Side-chain changes in a nanobody against methylated-DNA--protein-cysteine methyltransferase

The nanobody covers a largely helical patch on methylated-DNA--protein-cysteine methyltransferase, a DNA repair protein, together with neighbouring loops and part of the N-terminal segment. The structures and binding effects described here, however plausible, are computed predictions and have not been measured.

Target sequence: MNTQTEFSQEVLKLIKSIPRGKVITYGDIARLAGHPHGARGVGWLLHSCTKSHNLPWQRVLKSRGALSFPANSHHYLLQKELLEKEDIIIINGHVDLKKYSWDGEP

Starting binder sequence: QVQLVESGGGLVQPGGSLRLSCAASGFLLSGYIMIWVRQAPGKGPEWIAYIDPNGKIERDDSTKGRFTISRDNAKNTLYLQMTSLKPEDTALYYCAREEYGFPMLFYRGPGTQVTVSS

Backbone model:
């Protein structure tokens, strides 16, 4: 894949495209965007761009389906609430990726 | 109090070199994933490189090995060595700390400006 600017653009496009009721991991977004070691870059983009781009940040999870924030923190509870409103079941801080994972296809 | 302060930016001619520093206080940077990121006006943020507590380094291919991340644990300071600078490297450069494996949680400094121009 090409420049970091193209990575950032592809990551934002992918995140905006995650369907309601589906989730994906930071690592899988980075891989789909052409940079399999760029999961931290995905995290930075979510940190930096969610508000300005109205990104569905709740749909991006850590490995094995873990929510993105420390348990019972404010952002953890918000992520949990938003995902539950999308009819996603969360058990012990994890989403079942076999059931809810998005493969990056429209 | 956790603090990151970047320095070493400035105006440099194309082909030049700069070494950016990121002084950390309130925590030991050797215990965290530390990241360099840049953002030019009108562009999205771009990660450059990170170093983990074990010293493992990952770099974005877009800088083609011109930029090298390192750290000095005794001085609690992170570095970015930049060489062969180009006008497109003009940006505000930040260091950031990832919080305990939570990729969306970053503590970051105010940044240092790098301007590459004749």
């Amino acid at each position: 894949m090409n420049t970091q600017t193209e990575f950032s653009q592809e990551v934002l496009k992918l995140i905006k495209s995650i369907p309601r009721g589906k989730v994906i991991t930071y690592g899988d977004i980075a891989r789909l965007a052409g940079h399999p070691h760029g999961a931290r870059g995905v995290g930075w983009l979510l940190h930096s761009c969610t508000k300005s781009h109205n990104l569905p940040w709740q749909r991006v999870l850590k490995s094995r389906g873990a929510l993105s924030f420390p348990a019972n923190s404010h952002h953890y509870l918000l992520q949990k609430e938003l995902l539950e409103k999308e009819d996603i079941i969360i058990i012990n801080g994890h989403v079942d990726l076999k059931k809810y994972s998005w493969d990056g296809e429209p | 109090q956790v603090q990151l302060v970047e320095s070493g930016g400035g105006l440099v001619q194309p082909g030049g070199s700069l070494r950016l520093s990121c002084a950390a206080s309130g925590f030991l940077l050797s215990g965290y994933i530390m990241i360099w990121v840049r953002q030019a006006p009108g562009k999205g943020p771009e990660w450059i490189a990170y170093i983990d507590p074990n010293g493992k380094i990952e770099r974005d291919d877009s800088t083609k090995g011109r930029f090298t991340i390192s750290r000095d644990n005794a001085k609690n300071t992170l570095y970015l060595q930049m060489t062969s600078l180009k006008p497109e490297d003009t940006a505000l450069y930040y260091c950031a700390r990832e919080e305990y494996g939570f990729p969306m949680l970053f503590y970051r400094g105010p940044g240092t400006q790098v301007t590459v121009s004749s």

Residues are numbered sequentially along each chain, without an antibody numbering scheme. In the starting model, target R40 meets binder I33 and I35 from CDR1, Y50 from CDR2 and E98 from CDR3. Target W44 lies against binder V37, A96, F106 and R108. Binder residues 102 to 105, in CDR3, cover an adjoining area that includes target Y26, K62 and the loop from S68 to P70.

Each variant carries a change to the reference, meaning the best binder design so far, and is compared with it. The starting design is the first reference.

1. I35M changes a CDR1 isoleucine that rests against target R40. The change is likely a wash, and the reference stands. Methionine keeps the R40 contact and also reaches target W44. Elsewhere, binder W47 gains a backbone hydrogen bond to target S8, while binder R108 leaves W44. These gains and losses may offset each other.

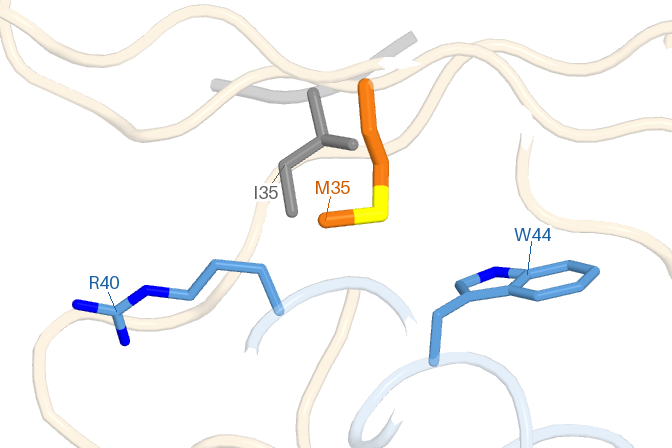
I35M with target R40 and W44, showing the old side chain in gray, the new one in orange and target residues in blue. Only one of the repeated predictions is pictured each time, with dashes for its possible hydrogen bonds; a bond that most other predictions lack is treated as absent in the text.

2. P103D puts aspartate in place of a CDR3 proline that lies against target Y26 and K62. The modelled complex appears less stable than the reference, so proline is kept. The variant cannot be placed reliably on the target, which leaves its contacts unknown. One possibility is that a short, charged side chain replaces the packing of the proline ring poorly.

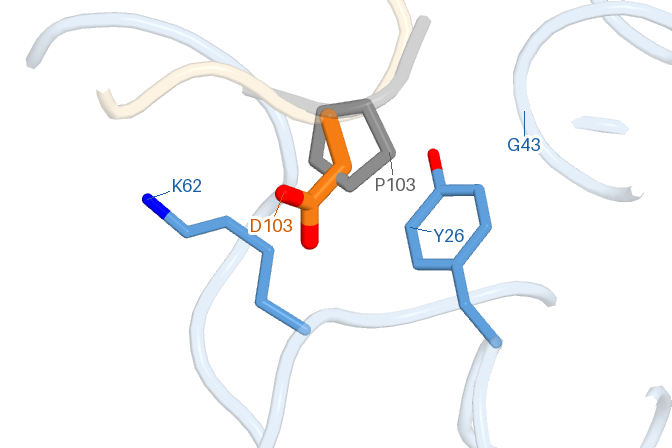
P103D with target Y26, G43 and K62.

3. F106W enlarges a CDR3 aromatic residue that touches target G43, W44 and H47. The prediction is a probable gain in affinity, and this variant becomes the reference. Tryptophan keeps W44 and H47 and exchanges G43 for target R40. Binder W47 and R59 pick up contacts with target H35, while binder R108 loses W44. The broader indole ring plausibly spans this face of the target helix better than a phenyl ring does.

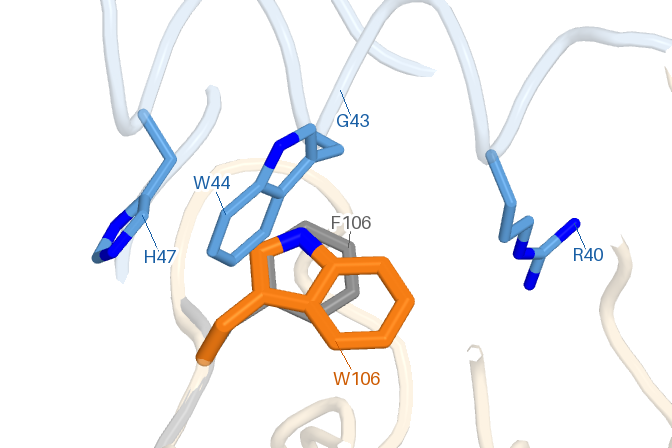
F106W with target R40, G43, W44 and H47.

4. W106Q replaces that tryptophan, which lies across target R40, W44 and H47, with glutamine. All told, the variant is expected to bind more weakly, and tryptophan stays. No dependable bound arrangement emerges. A flexible amide probably cannot supply the flat surface that an aromatic ring offers these three planar target groups.

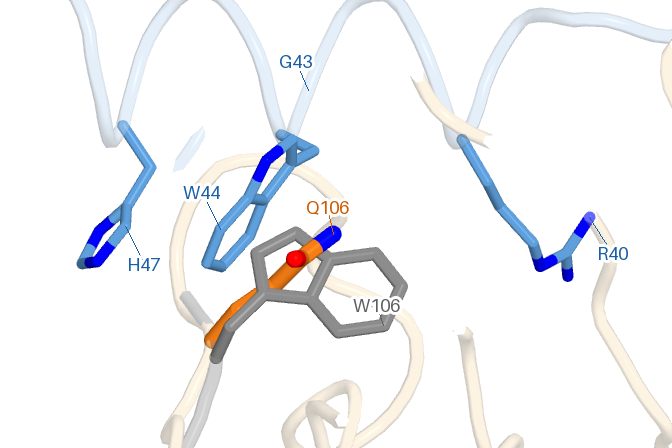
W106Q with target R40, G43, W44 and H47.

5. M104W alters a CDR3 methionine that sits among target Y26, L46, W57 and F69 and makes a backbone hydrogen bond to target H47. Computationally, the variant binds unfavorably compared with the reference and is set aside. Tryptophan retains those contacts, adds a hydrogen bond to Y26 and packs against target H47 and T50. However, binder E46 loses target Q4, and binder W47 and R59 lose target H35. Fitting the larger ring may shift the binder at the expense of more distant contacts.

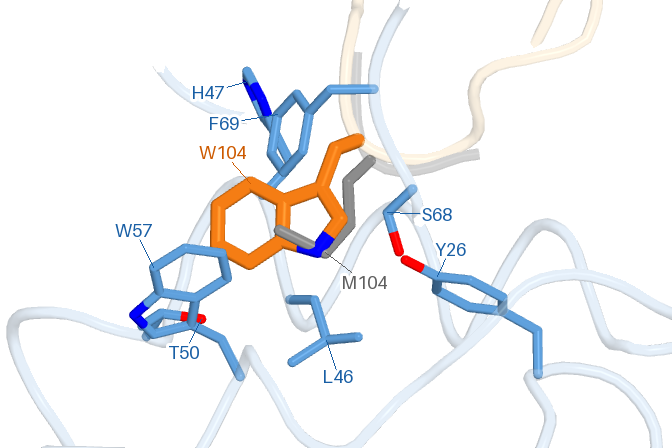
M104W with target Y26, L46, H47, T50, W57 and F69.

6. I33Q places a polar amide at a CDR1 position where isoleucine packs against target R40. The change is likely a setback and is not kept. Glutamine only grazes R40. The binder framework gains contacts with target Q4 and T5 but gives up others with target H35 and G38. Reduced packing around the arginine is a reasonable explanation, although the rearrangement may also contribute.

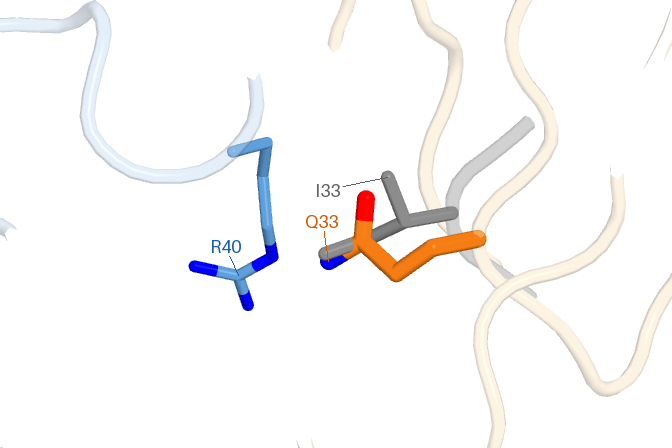
I33Q with target R40.

7. E98L substitutes leucine for the CDR3 glutamate that lies against target R40 and forms a salt bridge with it. The predicted complex appears far less stable than the reference, which is retained. The variant has no trustworthy placement on the target. Leucine is similar in bulk but uncharged, so the likely cost is leaving the arginine without its counter-charge.

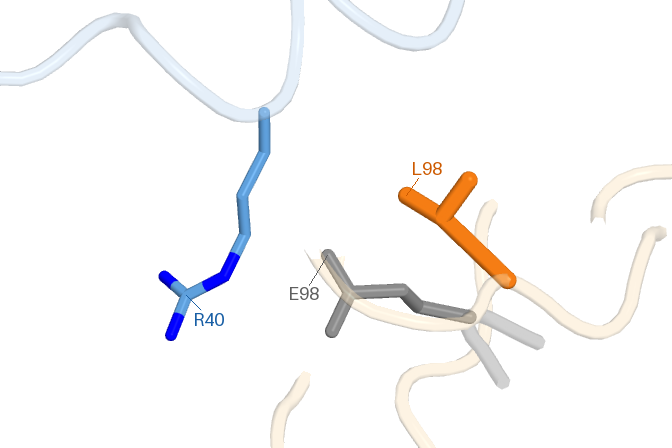
E98L with target R40.

8. E98D shortens the same glutamate, the salt-bridge partner of target R40, by one methylene group while preserving its charge. A large loss in affinity is predicted, and glutamate stays. The bound geometry is again too uncertain to read. Charge alone seems insufficient, perhaps because the carboxylate needs the full reach of glutamate to meet the arginine.

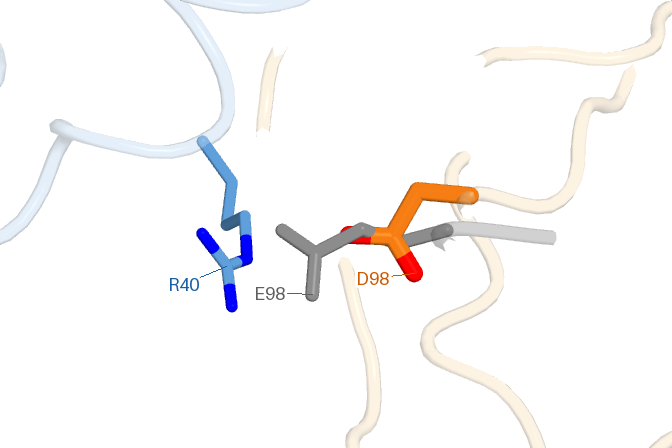
E98D with target R40.

9. F102S exchanges a CDR3 phenylalanine, in contact with target K62, S68, F69 and P70, for serine. Overall, the variant is predicted to bind much more strongly, and it becomes the reference. Serine gives up the ring's packing and forms a hydrogen bond to the backbone of S68. Binder Y100 now rests on P70, while binder L105 loses that contact. A small residue may let CDR3 settle against the target loop in a way that the bulky ring hinders.

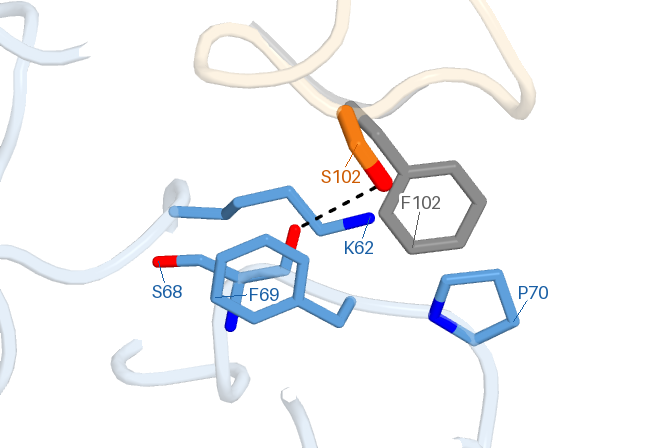
F102S with target K62, S68, F69 and P70.

10. P103Y introduces tyrosine at the proline that touches target Y26 and K62. In the computed comparison the variant binds more favorably than the reference and replaces it. Tyrosine keeps both contacts, extends to target A39 and R40, and forms a hydrogen bond with R40. Binder L105 gains target H75, although binder S102 loses its bond to target S68 and binder M104 loses target Y26 and F69. The added packing and the polar link to the arginine probably outweigh those losses.

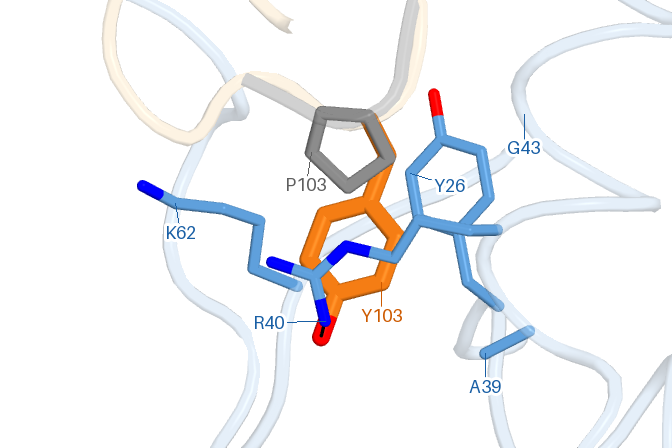
P103Y with target Y26, A39, R40, G43 and K62.

11. E98Q converts the carboxylate paired with target R40 into an amide of nearly the same shape. The change is likely a major setback, and the reference is unchanged. Glutamine still forms a hydrogen bond with R40, but the salt bridge is gone. Binder W106 also loses R40 and binder Y100 loses target P70, while some contacts form elsewhere. Read alongside E98D, this suggests that the position needs both length and negative charge.

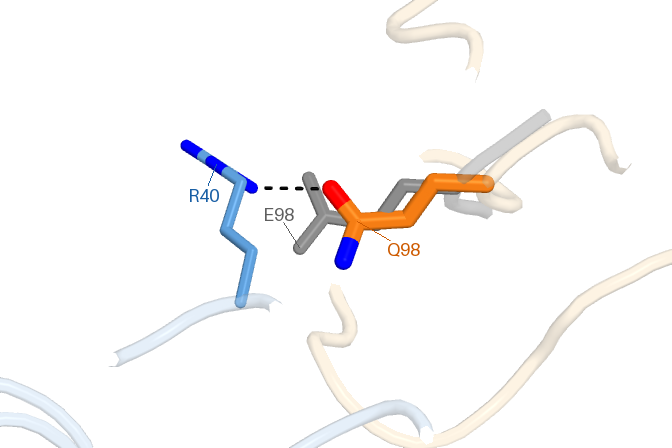
E98Q with target R40.

12. Y103D puts aspartate in place of the tyrosine that contacts target Y26, A39, R40 and K62 and is hydrogen-bonded to R40. The modelled complex appears much less stable than the reference, so tyrosine stays. Aspartate touches Y26 and forms a salt bridge with R40, but the remaining packing disappears, and binder L105 leaves target H75. With binder E98 already available to pair with R40, a second acid may be worth less than a broad ring, which also fits the result for P103D.

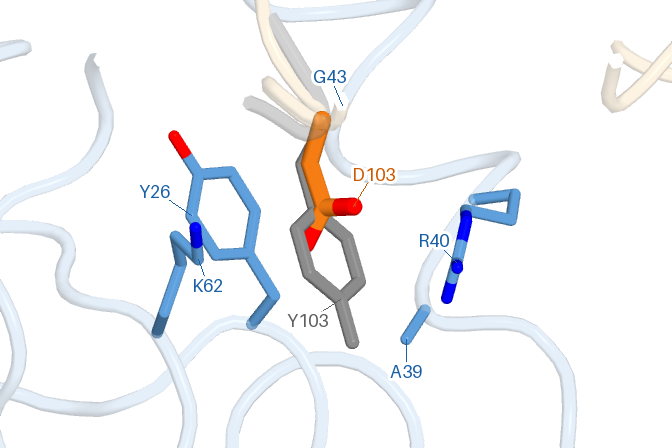
Y103D with target Y26, A39, R40, G43 and K62.

13. S102E brings a longer, acidic side chain to the serine position, which now rests against target F69. The prediction points to a large drop in affinity, and serine is retained. Glutamate forms a salt bridge with target K62 and packs against target F69 and P70. Binder M104 regains target Y26 and F69, but binder G101 loses its backbone hydrogen bond to K62 and binder L105 loses target H75. As with phenylalanine, the extra bulk may disturb the seating of CDR3 by more than the new contacts repay.

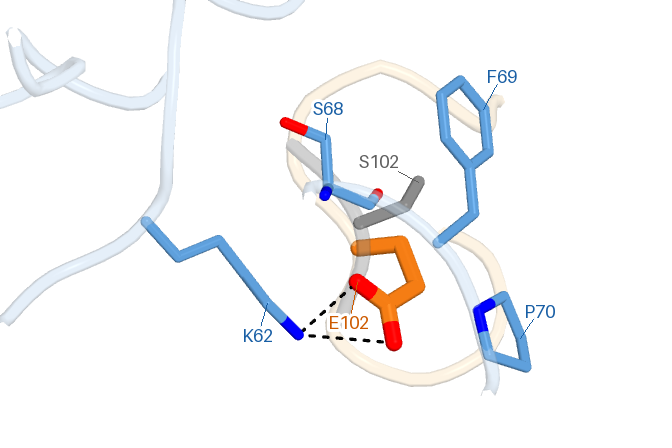
S102E with target K62, S68, F69 and P70.

14. Y50F removes the hydroxyl from a CDR2 tyrosine that packs against target R40 and is hydrogen-bonded to the target backbone at H37 and R40. On balance, the variant is expected to bind more weakly, and it is not adopted. Phenylalanine preserves the packing but not the hydrogen bonding, and binder W47 gains contact with target Q4. Since the ring still meets R40, the hydroxyl probably accounts for the difference.

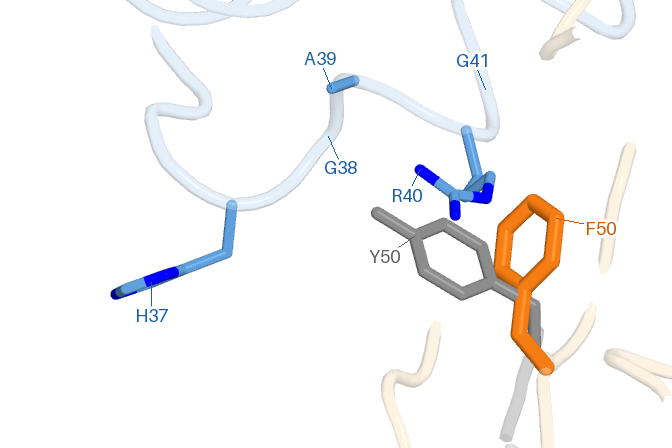
Y50F with target H37, G38, A39, R40 and G41.

15. Y50R swaps the same tyrosine, with its ring on target R40 and its hydroxyl bonded to the target backbone, for arginine. Computationally, the variant binds far less favorably than the reference, and tyrosine remains. Its position on the target is not established well enough to assign contacts. Losing the ring while bringing a positive charge near R40 could explain a larger penalty than that of Y50F.

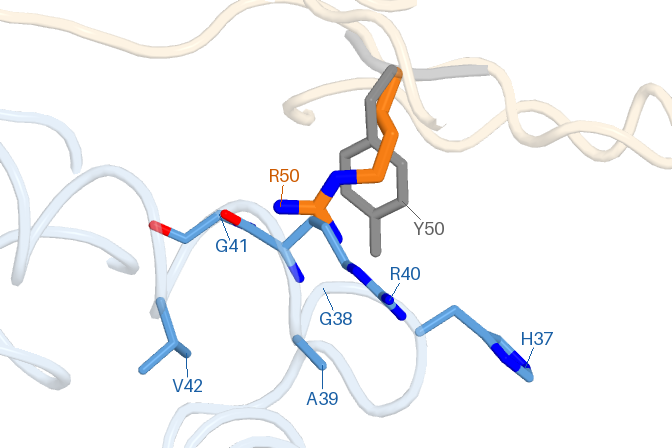
Y50R laid onto the earlier design's pose, with target H37 through V42.

16. I33Y installs an aromatic ring where isoleucine lies against target R40. The change likely makes no real difference, so isoleucine is kept. Tyrosine maintains the packing and adds a hydrogen bond to R40. That bond brings no evident benefit, possibly because it only replaces bonds that both groups would otherwise make with water.

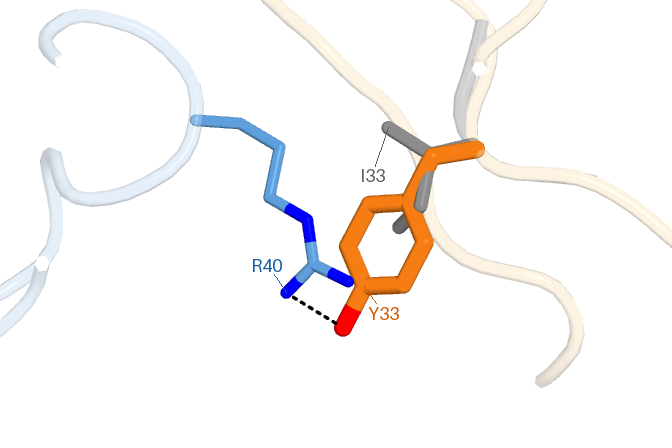
I33Y with target R40.

17. I33L moves the branch point of the same side chain, which packs against target R40, without changing its size. The predicted complex appears about as stable as the reference, which stays in place. Leucine still meets R40, while binder P45 gains contacts with target S8 and L45 and binder A96 with target W44. Isoleucine, leucine and tyrosine all pack against the arginine whereas glutamine hardly does, suggesting that this contact matters more than the exact shape.

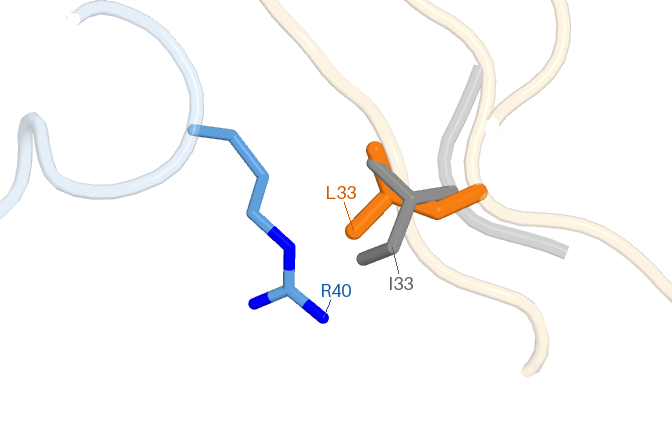
I33L with target R40.

18. S102N replaces the serine beside target F69 with asparagine, another neutral polar residue. The expected result is a large loss in affinity, and the change is dropped. Asparagine still touches F69. Binder L105 loses target H75, while binder P45, D60 and M104 gain contacts with target S8, H35 and F69, respectively. These contacts do not explain so large an effect, but the result fits a preference for a very small side chain here.

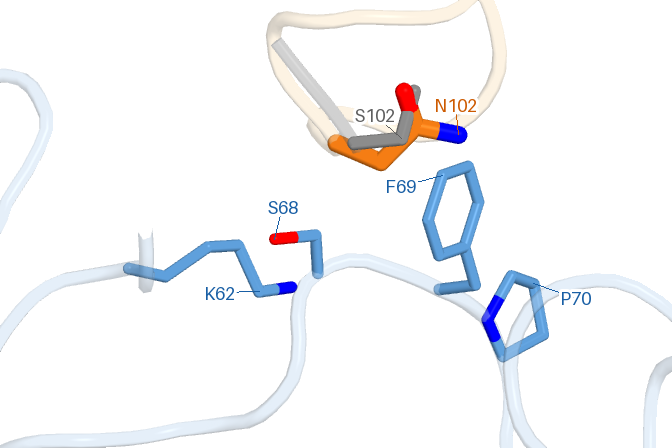
S102N with target K62, S68, F69 and P70.

19. E98A trims the glutamate that forms the salt bridge with target R40 to a methyl side chain. All told, the variant is predicted to bind much more weakly, and the reference holds. Alanine scarcely reaches R40, and binder Y103 loses its hydrogen bond to that arginine. Binder Y100 and S102 also part from target P70 and F69, and new contacts elsewhere apparently do not compensate. The glutamate may therefore help to position R40 for its other partners as well as balancing its charge.

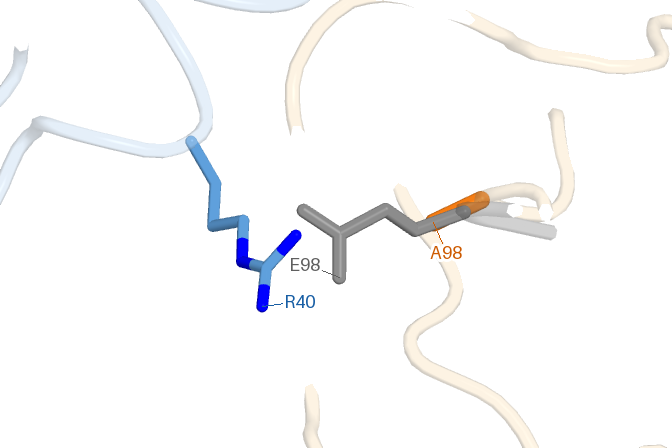
E98A with target R40.

The best design overall is F102S+P103Y+F106W. It is predicted to bind far better than the starting nanobody, and its interface is modelled with confidence.

Final binder sequence: QVQLVESGGGLVQPGGSLRLSCAASGFLLSGYIMIWVRQAPGKGPEWIAYIDPNGKIERDDSTKGRFTISRDNAKNTLYLQMTSLKPEDTALYYCAREEYGSYMLWYRGPGTQVTVSS

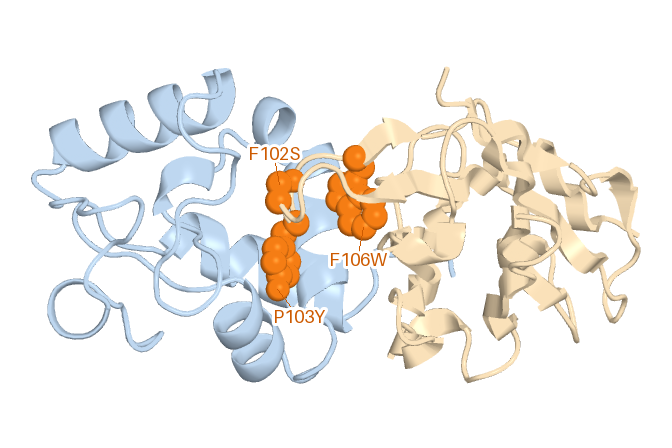
The final complex, with the target in pale blue, the binder in pale orange and the side chains that differ from the start as orange spheres.

The predictions favor a binder organized around target R40. They call for glutamate at binder position 98, where a shorter acid, a neutral amide and nonpolar residues all carry large penalties. Tyrosine is preferred at binder position 50, apparently for both its ring and its hydroxyl, and at position 103, where it spans target Y26, A39, R40 and K62. Binder position 33 accepts isoleucine, leucine or tyrosine, each of which packs against the arginine, and position 35 accepts isoleucine or methionine.

Along the target helix bearing R40, W44 and H47, the models favor tryptophan at binder position 106. Closer to the target loop from S68 to P70, they favor less bulk, with serine at binder position 102 and methionine over tryptophan at 104. The binder choices to avoid are any of the tested replacements for E98, aspartate at 103, phenylalanine and especially arginine at 50, glutamine at 33 or 106, and larger side chains at 102 or 104, even where these add a salt bridge or a hydrogen bond of their own.